Q: What are the target and the starting binder?

A: The target, from human Roundabout homolog 1, is: PPVIRQGPVNQTVAVDGTFVLSCVATGSPVPTILWRKDGVLVSTQDSRIKQLENGVLQIRYAKLGDTGRYTCIASTPSGEATWSAYIEVQAG

The starting design, a 92-residue minibinder, is: SEAREEIRERFRELLAAVREVLAEEDSANILRHVNEIEDLAADLLEEALKEDEEEEDEEEEEEIERIIQFILQIMNIMNMIAPIHLEAARQQ

Structure prediction before any mutation:
């Protein structure tokens, strides 16, 4: 089963800032990384939101609505591991 | 390679920008520089992750991974700084 070695960390970010969420997982085969926000799969149809290589989730031009609990899900055929962090976006 | 040399040069430039922000005392200037640093870091992170995925030489891969970890730490630090100075700027 996969193991998440470093998951996302709690962050407070300013509106219009850029933040990233990282998820470093090991496993055999190399785990697939998925991201959920408040239990809902994060959509990359929003041009501000991009999943980079190695499962890094990048959010630019942060908005108040980006506040929430983000969960990294590392999956292999043999199992899953999760790691959550809370992100608060503040106007000031 | 040429791509790796460019990543190293851009990383040095990112570090120089961080040093300038840490020396700055004006909150509005700090916030502007934080935004610039976050944009530069995000762009560099994306390129570094692509290069890391393509690199087969273990020694070169370790160097790129160290750079990636430093970029992630820089972004975390900038996100910690921004809310502090956003609050200070509001009171002016």
């Amino acid at each position: 089963p996969p193991v998440i070695r470093q998951g996302p960390v709690n962050q407070t970010v300013a509106v219009d800032g850029t933040f990233v969420l990282s998820c470093v997982a090991t496993g055999s085969p190399v785990p697939t990384i998925l991201w959920r926000k408040d239990g809902v799969l994060v959509s990359t149809q929003d041009s501000r939101i991009k999943q980079l290589e190695n499962g890094v989730l990048q959010i630019r031009y942060a908005k108040l609505g980006d506040t929430g609990r983000y969960t990294c899900i590392a999956s292999t055929p043999s199992g899953e591991a999760t790691w959550s962090a809370y992100i608060e976006v503040q106007a000031g | 390679s040429e791509a790796r040399e460019e990543i190293r040069e851009r990383f040095r430039e990112l570090l120089a920008a961080v040093r300038e922000v840490l020396a700055e005392e004006d909150s509005a200037n700090i916030l502007r520089h934080v935004n610039e640093i976050e944009d530069l870091a995000a762009d560099l992170l994306e390129e570094a992750l692509k290069e890391d995925e393509e690199e087969e030489d273990e020694e070169e891969e370790e160097e790129i991974e160290r750079i990636i970890q430093f970029i992630l730490q820089i972004m975390n630090i900038m996100n910690m700084i921004a809310p502090i100075h956003l609050e200070a700027a509001r009171q002016q």

Q: Where do they meet?

A: The binder's second and third helices lie across target strands and their adjoining loops. Helix 2 faces the target's T18, L52 and Q58 and forms salt bridges with its K50 and R60. Helix 3 runs past target V20, Q11, V13 and A14 toward the end of the chain. Every structure and binding change here is a computer's prediction, not a measurement.

Q: Taking the starting design as the template, what does L86V do?

A: It is predicted to be harmless. Late in helix 3, leucine rests against target A14, A91 and G92, while the shorter valine reaches only G92. Some of that packing seems dispensable, but nothing is gained, so the template keeps L86.

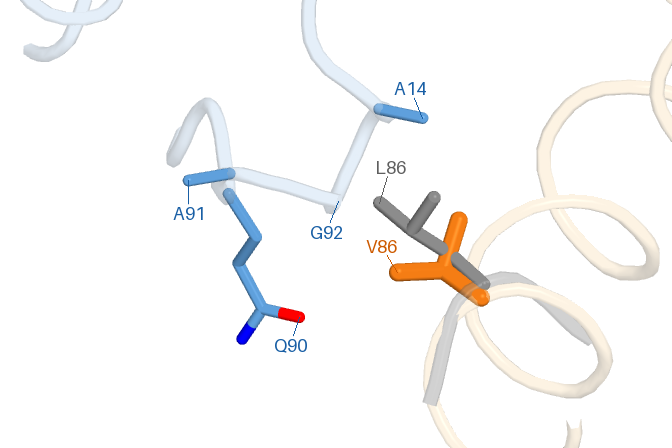
L86V is shown near target A14, Q90, A91 and G92, with the old side chain gray, the new one orange and target residues blue. These views use one predicted model apiece and draw its polar contacts as dashes; the text counts only contacts that most of the models share.

Q: What about N35R, in helix 2?

A: This variant is predicted to bind more tightly. Asparagine only grazes target D16 and G17, whereas arginine hydrogen-bonds to the backbone of target V15. Its longer reach, and perhaps its positive charge near D16, may outweigh the loss of a contact between binder L49 and target V56. N35R joins the template.

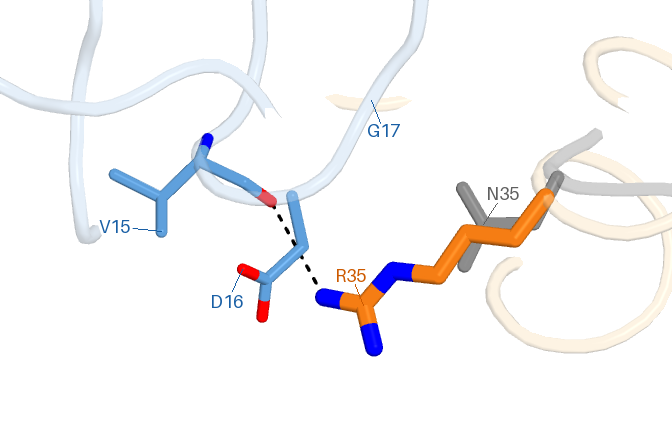
N35R is shown beside target V15, D16 and G17.

Q: And A42R/L72F?

A: The pair is predicted to be very harmful. In the template, A42 in helix 2 lies just within reach of target T18, Q58 and R60, and L72 in helix 3 skims target V20, S22 and V56. The variant has no reliable placement on the target. Crowding or repulsion from R60 could be responsible, but the two substitutions cannot be judged separately.

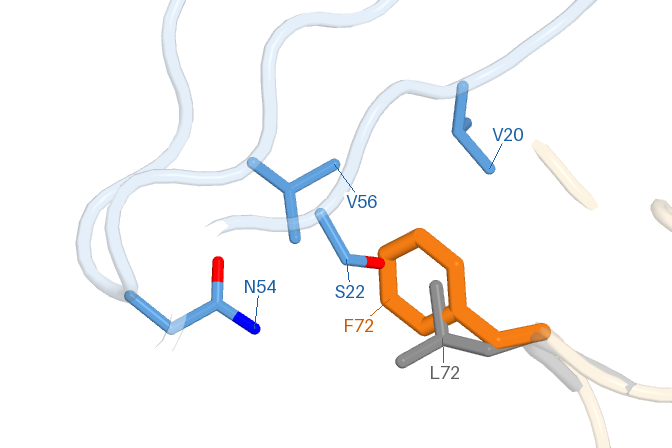
L72F is shown near target V20, S22, N54 and V56, with the variant overlaid on the template's pose.

Q: How does E38Q/L49V fare?

A: Tighter binding is predicted. Both positions are in helix 2. Glutamine preserves the glutamate's packing and backbone hydrogen bond with target T18 and adds contact with G17. Valine keeps the leucine's contacts with target L52 and N54 and adds target E53. Elsewhere, binder L72 settles against target V20, and the E53 residues of the two chains touch. Removing a negative charge near target D16 may help, as may a better fit at 49. Both substitutions are carried forward.

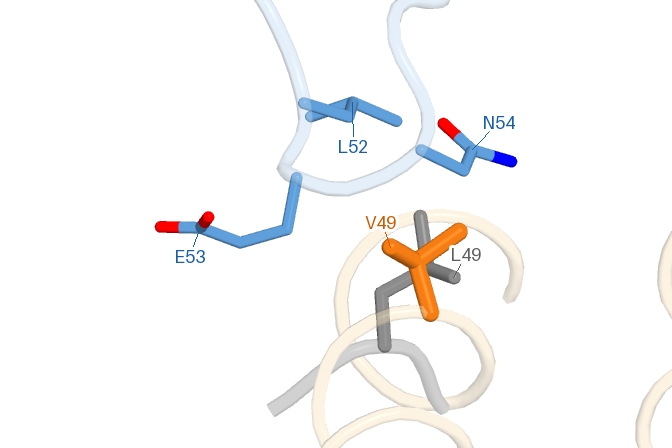
L49V is shown with target L52, E53 and N54.

Q: What does M80R change?

A: Predicted binding stays about level. Neither methionine nor arginine at this helix 3 position makes lasting contact with the target, which probably explains why the added charge matters so little. M80 stays.

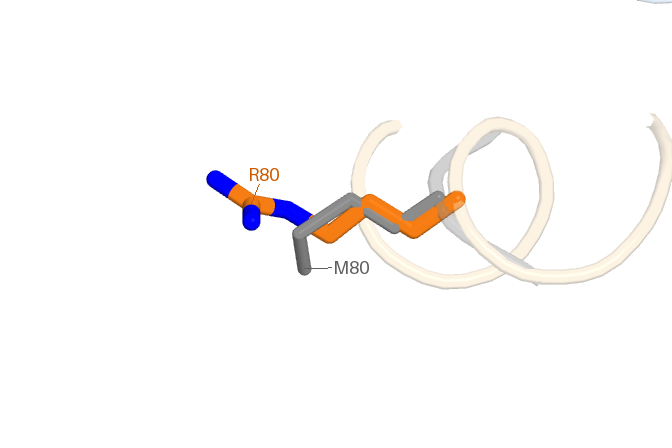
M80R is shown with no target residue near enough to draw.

Q: And R4L/N76L?

A: This variant is predicted to bind much more tightly. Position 4, in helix 1, has no consistent target contact before or after. In helix 3, N76 only brushes target Q11, while leucine packs against both V9 and Q11. Binder Q69 also gains a hydrogen bond to target Q6. Covering V9 with a nonpolar side chain is a plausible source of the gain, though R4L could contribute indirectly. The template takes both.

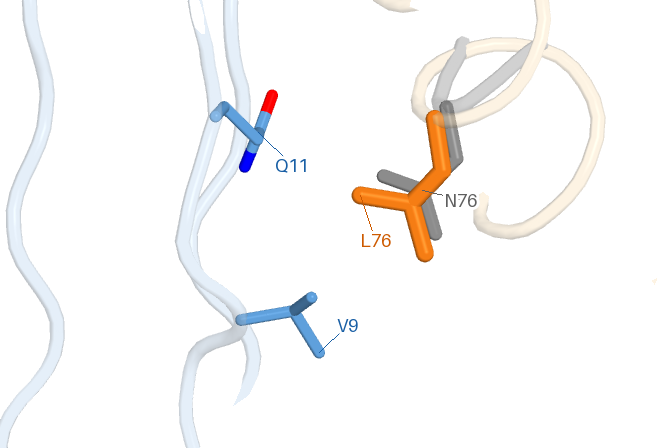
N76L is shown against target V9 and Q11.

Q: What happens with R35Q/E46R?

A: Binding is predicted to be far weaker. In the template, R35 lies against target D16, and E46 in helix 2 forms salt bridges with target K50 and R60 and a hydrogen bond with Q58. The variant finds no dependable pose. Placing arginine between those positive residues is the likelier problem, although R35Q is not cleared.

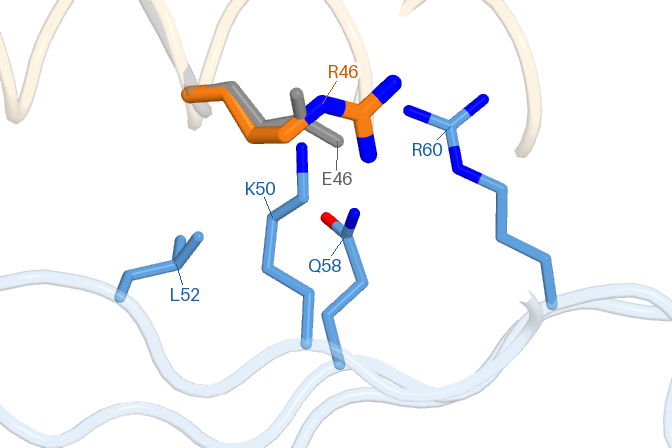
E46R is shown near target K50, L52, Q58 and R60, with the variant overlaid on the template's pose.

Q: What about V49Y/L72F?

A: Together they are predicted to be very harmful. Tyrosine keeps the valine's contacts with target L52 and N54 but trades target E53 for V56. Phenylalanine retains the leucine's V20 and V56 and adds target S22. Binder D39 even gains a salt bridge with target R60, and binder E46 reaches target L52. These contacts do not explain the loss, though the rings may be too bulky for the helices to sit well.

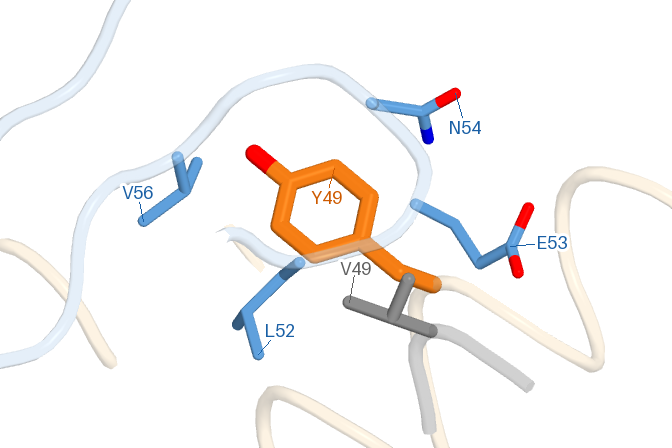
V49Y is shown among target L52, E53, N54 and V56.

Q: And L45R alone?

A: It is predicted to bind much more weakly. L45, in helix 2, makes a nonpolar contact with target L52, and with arginine there the binder cannot be placed with confidence. A long, charged side chain probably fits poorly on a patch where leucine shields leucine from water.

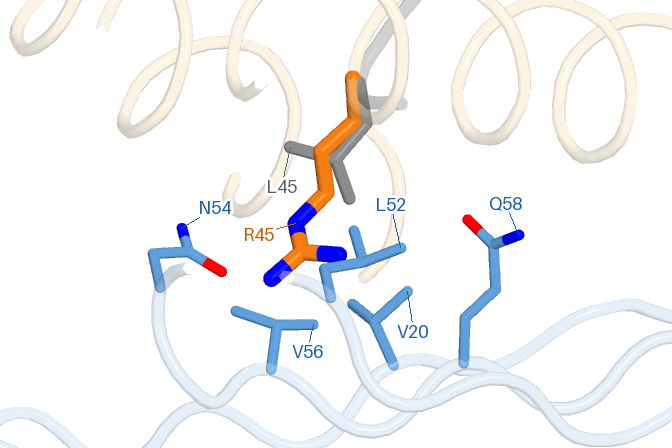
L45R is shown near target V20, L52, N54, V56 and Q58, with the variant overlaid on the template's pose.

Q: How does R35Y compare?

A: It is predicted to be harmless. Like arginine, tyrosine lies against target D16, and it also touches G17 and hydrogen-bonds to the V15 backbone. Binder Q69 loses its bond to target Q6. This suggests that a long side chain able to donate a hydrogen bond can serve here without a positive charge. The template keeps R35.

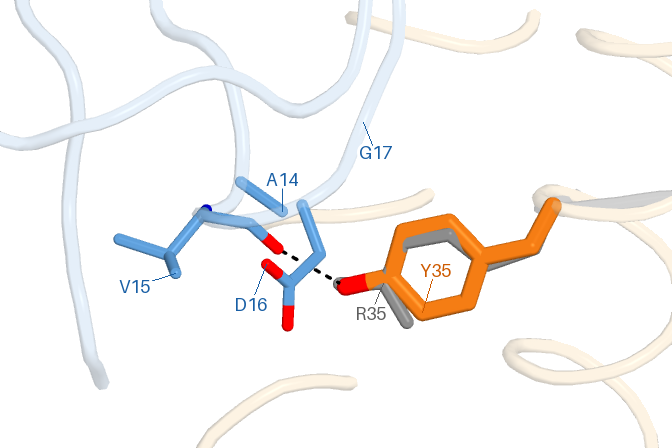
R35Y is shown beside target A14, V15, D16 and G17.

Q: What does R90N do?

A: Little changes in predicted binding. At the end of helix 3, arginine scarcely reaches target A91 and G92, while asparagine hydrogen-bonds to the A91 backbone. Meanwhile, binder Q69 and L76 let go of target Q6 and V9, respectively. The changes may offset one another, and R90 remains.

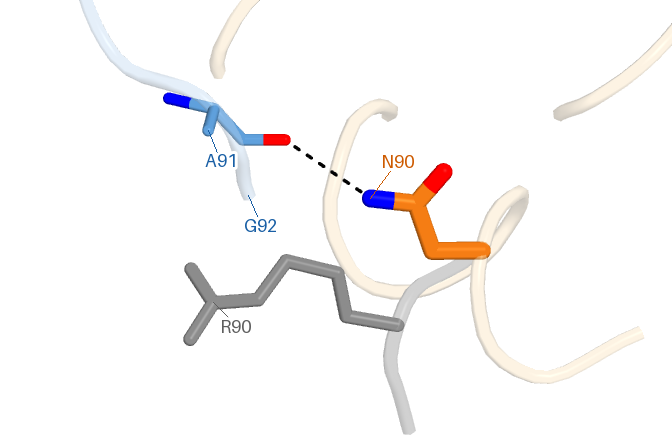
R90N is shown near target A91 and G92, with the old binder overlaid on the new pose.

Q: And N79S/L86F?

A: Much weaker binding is predicted. N79, in helix 3, hydrogen-bonds to target Q11 and the T18 backbone and packs against V13. The shorter serine holds only Q11. Phenylalanine at 86 keeps target A14 but exchanges G92 for Q90. Binder D39 and E46 gain contacts, while R35, Q38 and Q69 lose some. Losing the asparagine's bridge across the site could be costly, but the new ring may also shift the helix.

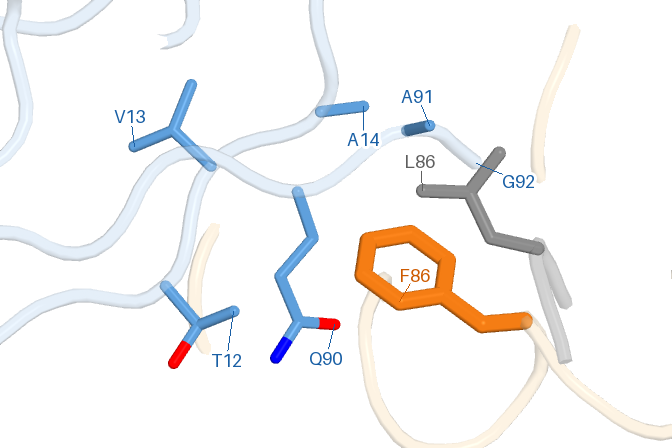
L86F is shown with target T12, V13, A14, Q90, A91 and G92.

Q: What about I68T/L72W?

A: This variant is predicted to bind far more weakly. Position 68, in helix 3, only grazes target N54 with either residue. Tryptophan at 72 keeps target V20, leaves V56 and spreads onto Q6, V9 and S22, while binder R35 slips off target D16. Every variant with a ring at 72 fares badly, which suggests limited room, although each carries a second substitution.

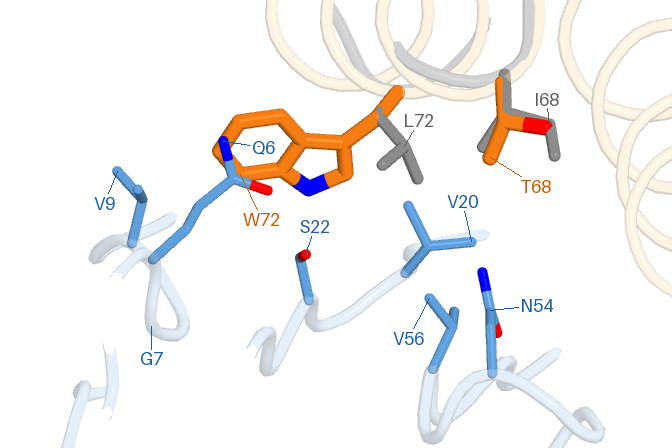
L72W and I68T are shown with target Q6, G7, V9, V20, S22, N54 and V56.

Q: Does R66I make a difference?

A: It is predicted to be harmless. This helix 3 position has no persistent target contact with either side chain. The contacts of binder Q69 with target Q6 and binder L76 with target V9 disappear, so neither looks essential. The template is unchanged.

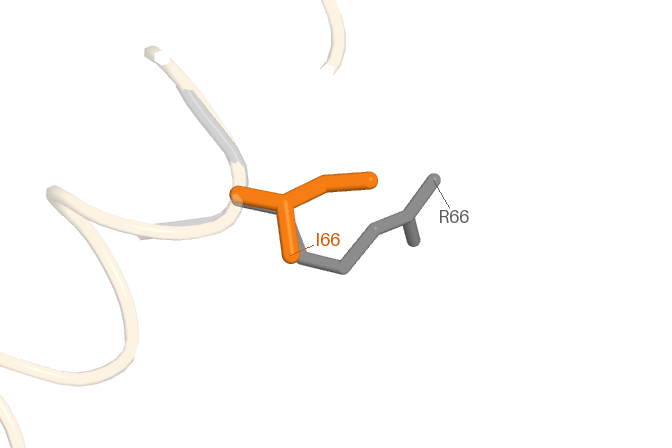
R66I is shown with no target residue within drawing range.

Q: And L45V/P83T?

A: The pair is predicted to be harmful. Valine still meets target L52, and threonine in helix 3 extends the proline's contact with target T12 to V13 and A14. However, binder R35, Q38 and Q69 lose their contacts with target D16, G17 and Q6, respectively. Shortening residue 45 or removing a proline that shapes the helix could alter how the binder sits.

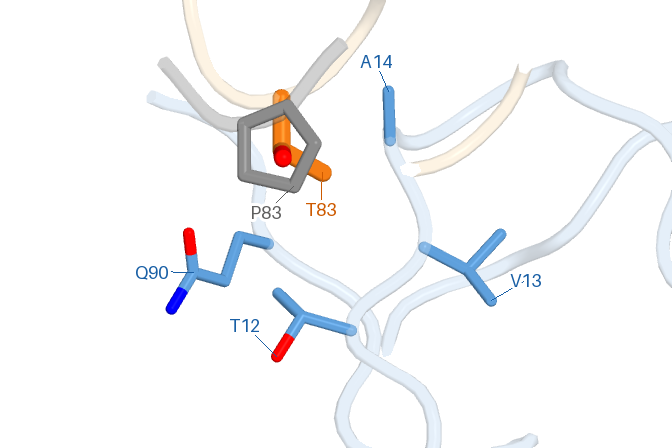
P83T is shown beside target T12, V13, A14 and Q90.

Q: What does L76I do?

A: Predicted binding is essentially unchanged. Isoleucine keeps the leucine's packing on target V9 and gives up Q11. Either of these similarly sized nonpolar residues appears adequate, and L76 stays.

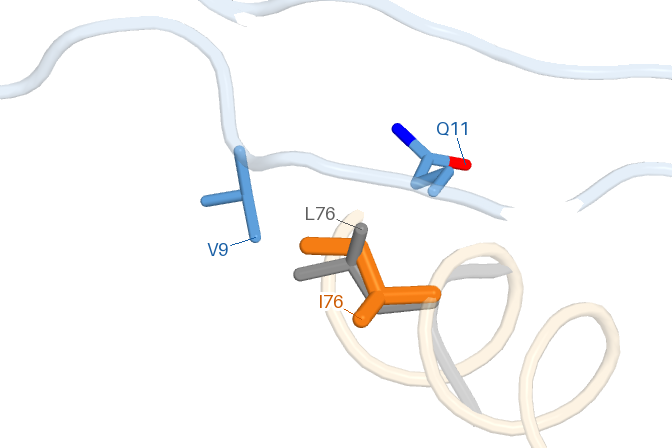
L76I is shown with target V9 and Q11.

Q: How about Q38Y/V49Y?

A: It is predicted to be very harmful. In the template, Q38 fits against target G17 and T18 and bonds to the T18 backbone, while V49 meets target L52, E53 and N54. With both tyrosines, no trustworthy pose emerges. Bulk along helix 2 is a reasonable explanation, and both variants containing V49Y do poorly, but neither tests it alone.

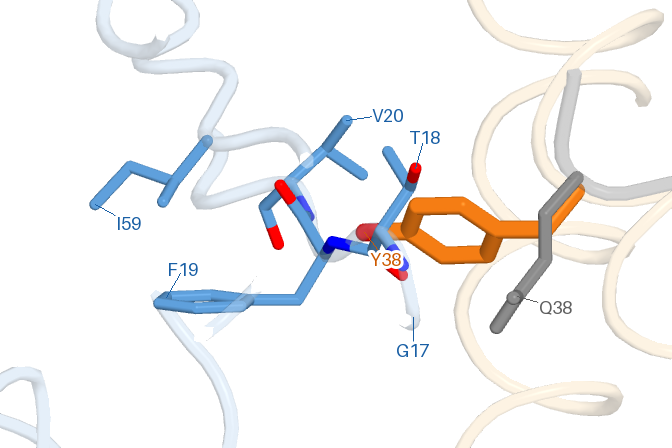
Q38Y is shown near target G17, T18, F19, V20 and I59, with the variant overlaid on the template's pose.

Q: And L86D?

A: This variant is predicted to bind more weakly. Leucine packs against target A14 and G92, whereas aspartate makes only glancing contact with A91 and G92. Binder Q38 also loses target G17. Since valine is tolerated in the starting design, the charge is a likelier problem than the shorter side chain.

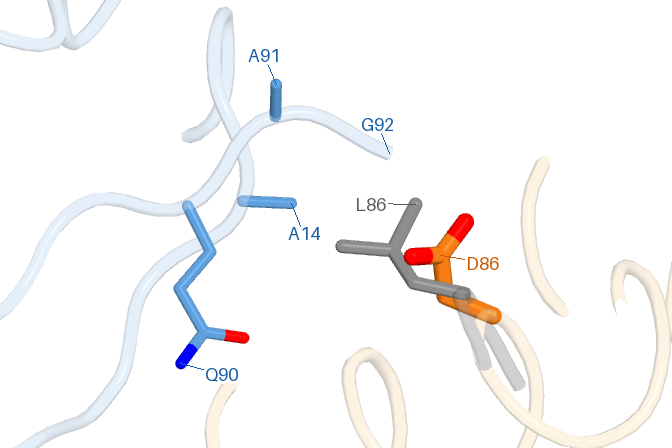
L86D is shown near target A14, Q90, A91 and G92.

Q: Which design comes out best overall?

A: The template carrying R4L/N35R/E38Q/L49V/N76L is predicted to bind much more tightly than the starting design, with a confidently modelled interface. Its sequence is: SEALEEIRERFRELLAAVREVLAEEDSANILRHVREIQDLAADLLEEAVKEDEEEEDEEEEEEIERIIQFILQIMLIMNMIAPIHLEAARQQ

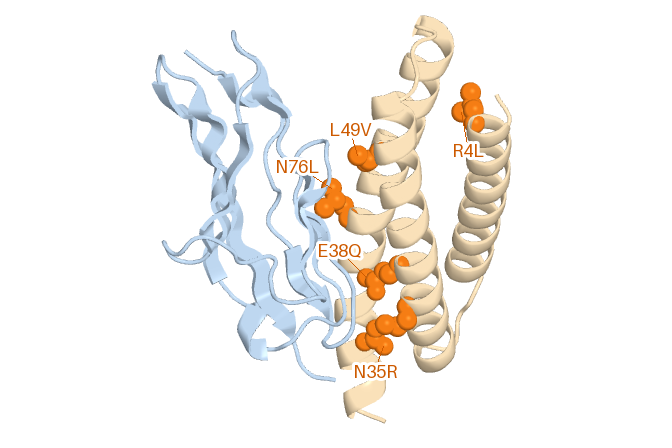
The final complex is shown with the target pale blue, the binder pale orange and the side chains that differ from the start as orange spheres.

Q: What does this target want from a binder?

A: On helix 2, the predictions favor leucine at 45 against target L52 and a compact nonpolar residue at 49. Acidic residues at 43 and 46 complement target R60 and K50. Arginine or tyrosine at 35 reaches the target's V15 to G17 loop, and glutamine at 38 bonds to the backbone of target T18.

On helix 3, they favor leucine at 72 and methionine at 75 over target V20, leucine or isoleucine at 76 beside target V9, and asparagine at 79 linking target Q11 and T18. Proline at 83 is worth retaining, with leucine or valine at 86. Binder positions 66, 80 and 90 each tolerate a change.

The clearest things to avoid are arginine at 45 and aspartate at 86. Arginine at 42 or 46, aromatic rings at 38, 49, 72 or 86, and serine at 79 are also suspect, though that evidence comes only from paired substitutions. Overall, the predictions favor moderately sized side chains matched to the local chemistry, since extra contacts from a larger residue do not reliably improve a design.